The target is the protein-export protein SecB.

Target sequence: MANKDIKEIKFSIKRIYVKDSSFESPQAPKVFSDVTSAPKIGFNLNTNILNISDTSHEVTIEISVKAELENKVVYLAEIKQAGMFDIEGASGEIMQRFLNVNCLEIIFPYARENVSALIQKGGFPPLFLAPIDFNALFMQEIEKRKKKN

Starting minibinder: QKGPSYPITFSSLEDIAEILRFLLSYPGAFTKEEIRKEIRIFLENQFEKKGLDPSDFEEDAKELERLVFEN

Computed backbone of the complex, before any changes:
Amino acid sequence: MANKDIKEIKFSIKRIYVKDSSFESPQAPKVFSDVTSAPKIGFNLNTNILNISDTSHEVTIEISVKAELENKVVYLAEIKQAGMFDIEGASGEIMQRFLNVNCLEIIFPYARENVSALIQKGGFPPLFLAPIDFNALFMQEIEKRKKKN
Amino acid sequence: QKGPSYPITFSSLEDIAEILRFLLSYPGAFTKEEIRKEIRIFLENQFEKKGLDPSDFEEDAKELERLVFEN
């Protein structure tokens, strides 16, 4: 009765935006006339959290895609997709879950679409990234951190 | 296009317990003692920022532990 209904966490999306978008095609135009097999796709994902205040945060997904054929770069695509979030009432590892799971789940679809569109604008088939289990990545990172030493 | 409604408020001990149970469910990530610590960190922040009666703290901590560790 007394105070249990007052304990709360409030989670808000303030903005979703692109911080960086870049594409390079170093073998153009010759790459388009060559008859070759499909290139190998390398994918890298990094995240960054900027704590603006105790309750305001910028969370960024950095995606890079590298297409290679016979050890030559066909294209490089990079997207930095961000969101600003207000998270009130969370602290400790509960806050970290919101930042590293909920926020990333929200911004990843935007990053995925932007990467696909960027590659397509470069004259190559669009690349559709598979879904990512950010819950699993968060827990694996925590486990790794604890085994360091 | 239709998306999830925001802002989202998690406003019951059961809502908070579900977040904590998720943290506990991944083997090797968090121990029960670490989750007990997180329960206290959460409640300390709530009680301090909202000026709640500190005499309720231990009862709320016990209830949140029960919700997290029992089923």

All structures, and all gains or losses in binding, are computed predictions rather than measurements.

## Positions 6, 10 and 49

Q: What does Y6N+F10Y+K49R do to the starting binder?

A: It gives a predicted gain and becomes the reference, the design that further changes build on. In the binder's second helix, Lys49 had no lasting partner, whereas Arg49 forms a salt bridge with target Glu88 and rests on Gly89. Binder Tyr10 keeps the strand's backbone pairing with target Ile9 and its packing against Ile9 and Phe98, while loop residue Asn6 only grazes target Ile13, where tyrosine packed. The salt bridge may help, but no change is isolated.

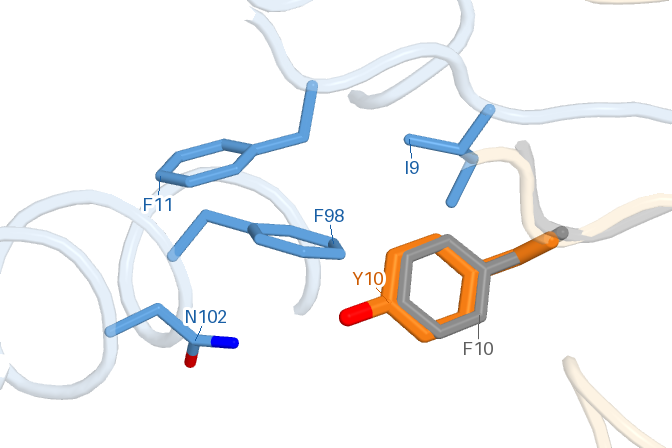
F10Y beside target Ile9 and Phe98, with the old side chain gray, the new one orange and target residues blue. Each close-up shows one of several predicted models, with close polar atoms joined by dashes; the text follows the consensus of the predictions, so the two can differ.

## Positions 45 and 49

Q: How does N45S+R49F fare in the second helix?

A: The result is a predicted loss. The shorter Ser45 gives up asparagine's hydrogen bond to the backbone of target Gly89, and uncharged Phe49 cannot keep the salt bridge with target Glu88. Either could account for it.

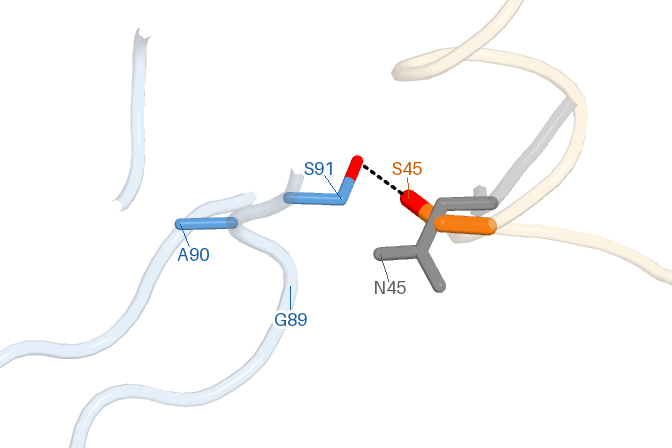
N45S near target Gly89 and Ser91.

## Positions 13 and 42

Q: What follows from L13N+F42D, in the first and second helices?

A: A large predicted loss follows, with no reliable placement of the binder. Its Leu13 lay against target Lys7, and its Phe42 against Lys7, Ile9 and Ile94. A charged aspartate probably suits that largely nonpolar patch poorly.

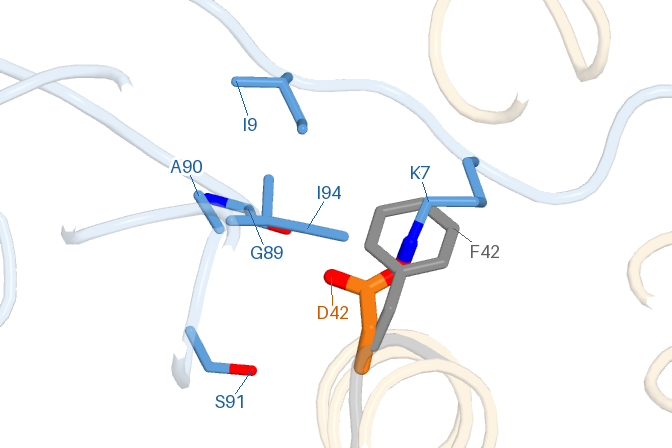
F42D among target Lys7, Ile9 and Ile94.

## Positions 30 and 42

Q: What about F30L+F42E?

A: The predicted loss is large, and the binding mode uncertain. Binder loop residue Phe30 covered target Glu93 and Ile142, and leucine offers less surface. Glu42 would bring a charge to the target's isoleucines, a likely cost.

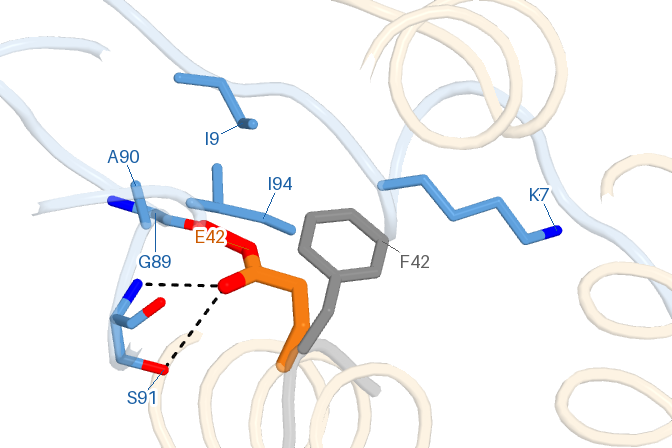
F42E beside target Ile9 and Ile94.

## Positions 23 and 46

Q: How does L23Y+Q46A compare with the reference?

A: It shows a predicted loss. Tyr23, in the first helix, reaches more of SecB than leucine did and hydrogen-bonds to the backbone of target Glu93 and Arg97. In the second helix, however, Ala46 loses glutamine's hydrogen bonds to the backbone of target Glu8 and Gly89, which may outweigh those additions.

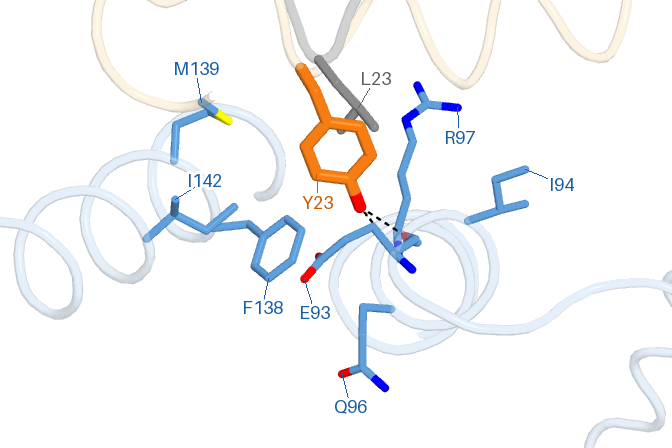
L23Y among target Glu93, Arg97, Phe138 and Ile142.

## Positions 45 and 50

Q: What happens with N45H+K50N in the second helix?

A: A predicted gain makes this variant the reference. His45 loses a hydrogen bond to target Gly89 but lies against Gly89 and Ser91. Asn50 keeps lysine's hydrogen bond to the backbone of target Ile6, and binder Leu52 now meets target Lys7. These shifts do not clearly explain the gain.

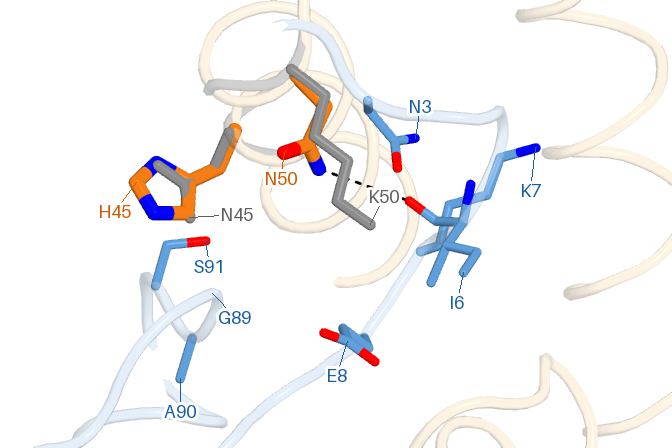
N45H+K50N near target Ile6, Gly89 and Ser91.

## Positions 20 and 38

Q: Where does L20I+E38K lead?

A: It leads to a large predicted loss, with no dependable complex. Binder Leu20, in the first helix, touched target Ile94. Glu38, in the second, hydrogen-bonded to the backbone of target Glu93 despite their like charges. Lysine would remove the repulsion but cannot accept a hydrogen bond, and isoleucine's branching may also fit poorly.

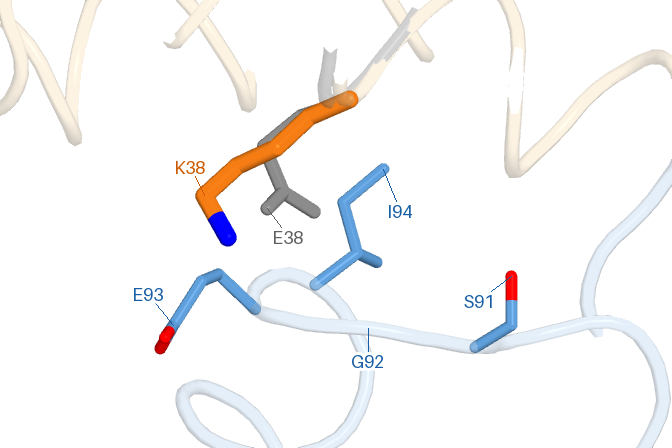
E38K near target Glu93, laid onto the earlier design's pose.

## Positions 30 and 42 again

Q: How does F30L+F42Y turn out?

A: It brings a predicted loss. Tyr42 keeps the packing against target Ile9 and Ile94, but Leu30 only skims target Ile142 and Lys146, where phenylalanine covered Glu93, Met139 and Ile142. The missing ring is a plausible cause, though the added hydroxyl may contribute.

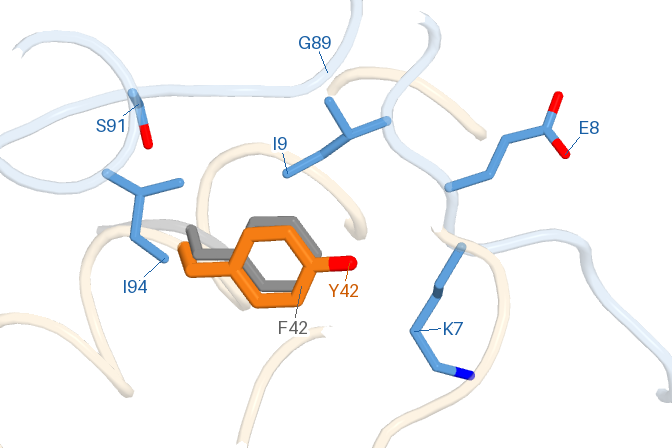
F42Y beside target Ile9 and Ile94.

## Positions 11 and 23

Q: What is the effect of S11D+L23F?

A: The variant earns a predicted gain and becomes the reference. Phe23 keeps leucine's contacts with target Arg97 and Met139 and adds Glu93, Ile94 and Phe138. Binder loop residue Asp11 puts a like charge near target Glu8, which serine only brushed, so the ring's broader packing seems the likelier benefit.

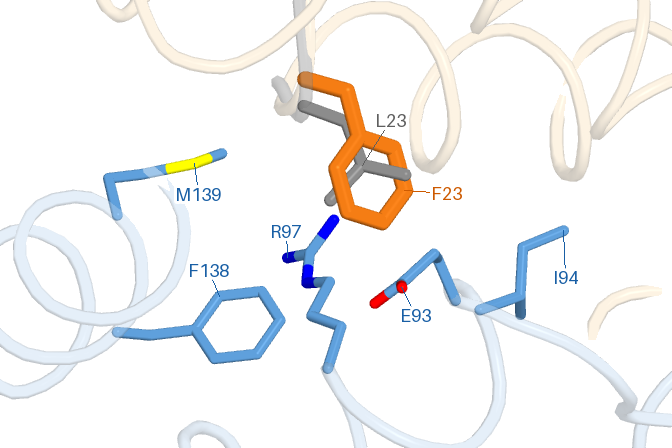
L23F among target Ile94, Arg97, Phe138 and Met139.

## Positions 47 and 50

Q: What does F47M+N50D do in the second helix?

A: It causes a large predicted loss and leaves the binder's position unclear. Its Phe47 leaned on target Lys7, and its Asn50 bonded to the backbone of target Ile6. Unlike lysine and asparagine, aspartate cannot donate a side-chain hydrogen bond, which may matter alongside the lost ring.

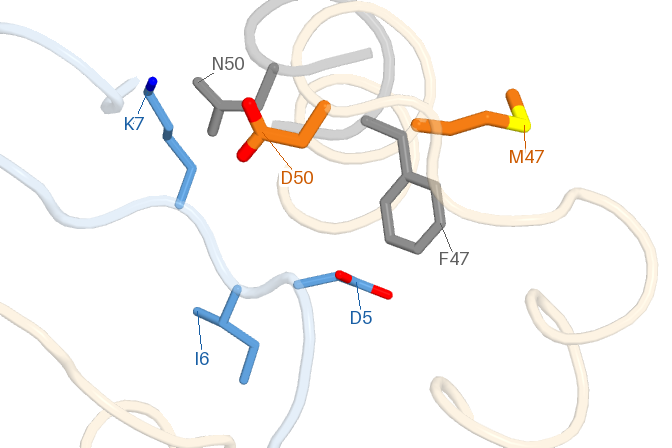
F47M+N50D near target Asp5, Ile6 and Lys7.

## Positions 19 and 30

Q: How does the binder respond to I19Y+F30D?

A: With a large predicted loss and no settled arrangement. Its first-helix Ile19 sat against target Ile94 and Phe98, where tyrosine may be too bulky. Asp30 would replace a packed ring with a negative charge beside target Glu93.

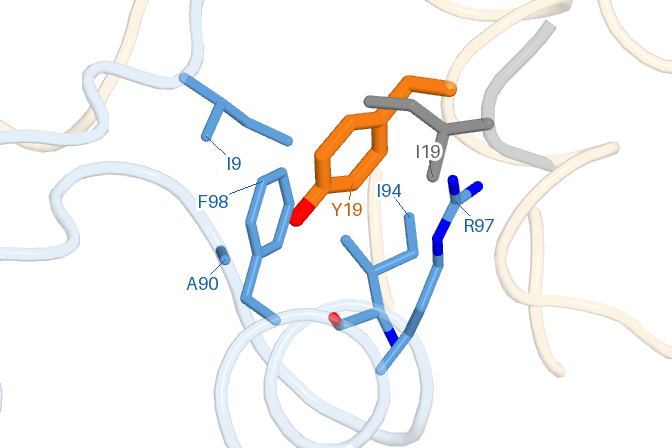
I19Y near target Ile94 and Phe98, overlaid on the earlier design's pose.

## Positions 13 and 20

Q: What comes of L13Y+L20F in the first helix?

A: The outcome is a large predicted loss. Tyr13 rests on target Lys7, which leucine only grazed in the reference, and Phe20 still meets target Ile94. Binder Ile41 loses its hold on target Ser91, but the contacts do not explain so large a drop.

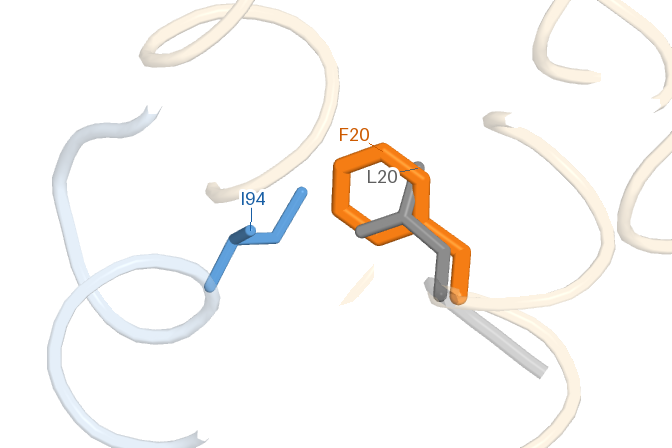
L20F beside target Ile94.

## Positions 10, 34 and 49

Q: How does Y10R+E34Q+R49Y fare?

A: A large loss is predicted, and the binder cannot be placed reliably. The changes remove the ring lying on target Ile9 and Phe98, along with the second helix's charges that paired with target Lys146 and Glu88. Any of these could contribute.

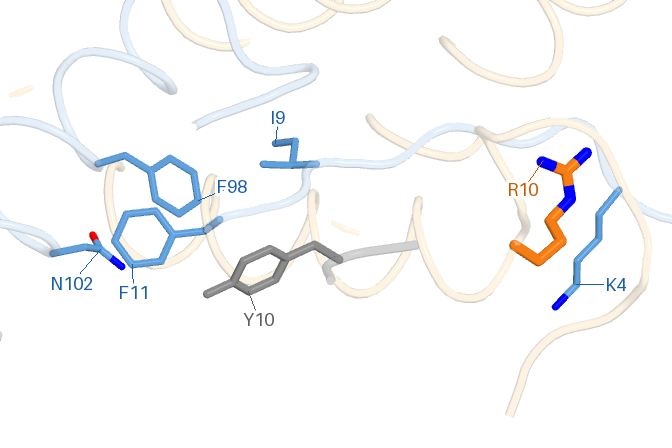
Y10R near target Ile9 and Phe98, laid onto the earlier design's pose.

## Positions 20 and 23

Q: What happens with L20I+F23M?

A: There is a large predicted loss, with no trustworthy geometry. Both original side chains met target Ile94, and flexible methionine may not reproduce the broad face of Phe23. Staying hydrophobic appears insufficient here.

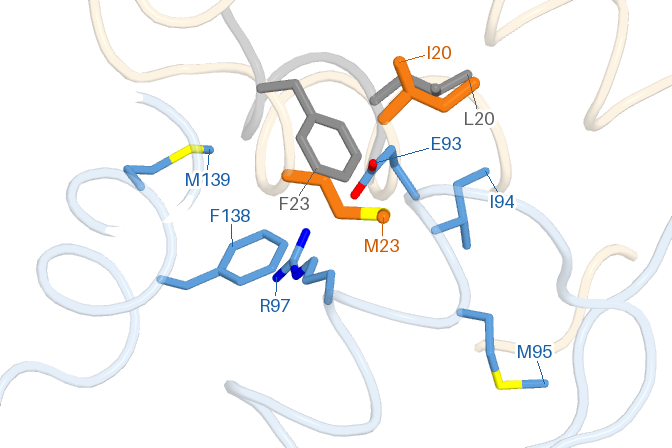
L20I+F23M near target Ile94, Arg97 and Met139, overlaid on the earlier design's pose.

## Positions 28 and 42

Q: And G28P+F42W?

A: This gives a large predicted loss and an ill-defined complex. Tryptophan may overfill the site that binder Phe42 occupied between target Lys7, Ile9 and Ile94. Proline could also distort the binder loop, where Gly28 hardly reached target Glu143.

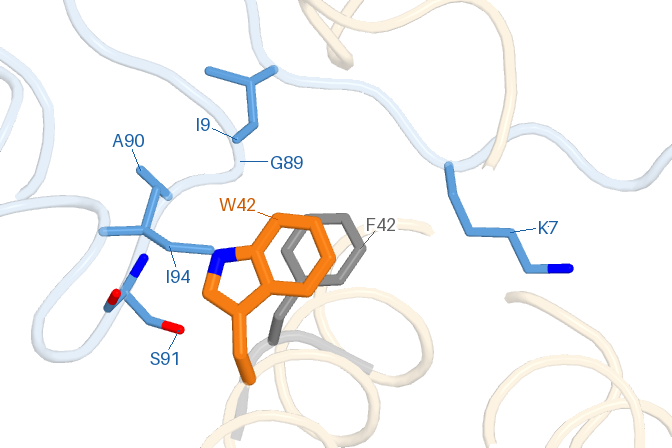
F42W among target Lys7, Ile9 and Ile94, laid onto the earlier design's pose.

## Positions 22 and 28

Q: Where does F22E+G28K lead?

A: To a predicted gain, so both changes join the reference. In the first helix, Glu22 trades phenylalanine's packing against target Arg97, Asn135, Phe138 and Met139 for a hydrogen bond to Asn135. Binder Tyr26 now bonds to that residue too, and Lys28 lies against target Glu143. Polar partners may suit this region, though neither change is tested alone.

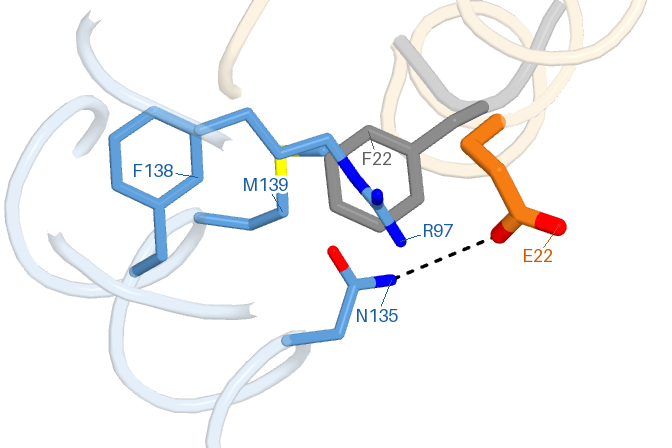
F22E near target Arg97, Asn135 and Met139.

## Positions 7 and 30

Q: What is the effect of P7V+F30S in the binder's loops?

A: The predicted loss is large, and the placement doubtful. Pro7 rested on target Lys10 and Ser12, and valine lacks its rigidity. Serine is probably too small to cover target Glu93, Met139 and Ile142 as Phe30 did.

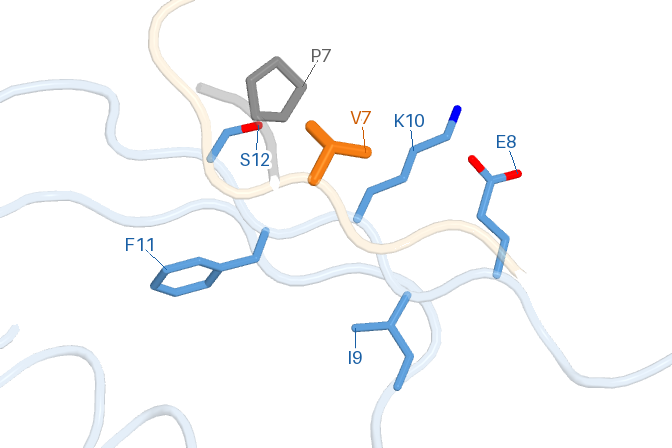
P7V beside target Lys10 and Ser12.

## What the predictions favor

The best design carries Y6N+F10Y+S11D+F22E+L23F+G28K+N45H+K49R+K50N, a large predicted gain over the start, with a confidently modelled interface.

Final sequence: QKGPSNPITYDSLEDIAEILREFLSYPKAFTKEEIRKEIRIFLEHQFERNGLDPSDFEEDAKELERLVFEN

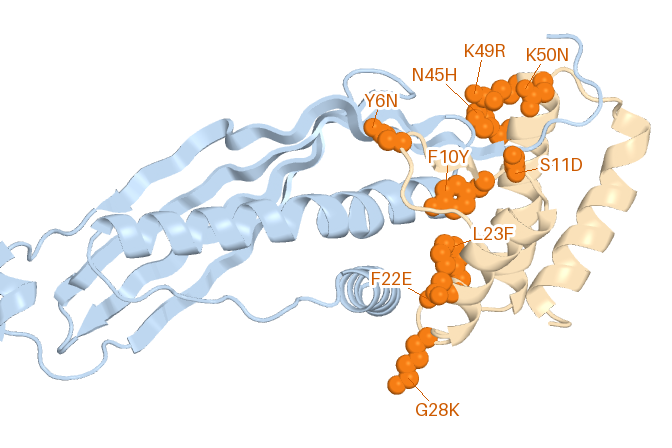
The final complex, with SecB pale blue, the binder pale orange and side chains that differ from the start as orange spheres.

The predictions favor a binder strand whose Ile8 and Tyr10 pair with the backbone of target Phe11 and Ile9, supported by closely fitted nonpolar side chains. Binder Ile19, Leu20, Phe23 and Phe42 cover the patch formed by target Ile9, Ile94 and Phe98, while binder Phe30 covers target Met139 and Ile142.

Around these, they favor hydrogen-bonding side chains at binder positions 22, 38, 46 and 50, and salt bridges from binder Glu34, Arg49 and Asp60 to target Lys146, Glu88 and Lys7.

Because changes always come in groups, the cautions for single positions are inferences. The predictions favor leaving binder Leu20, Phe30 and Phe42 in place, avoiding charge at positions 10, 30 and 42, and keeping the polar contacts of Glu38, Gln46, Arg49 and Asn50.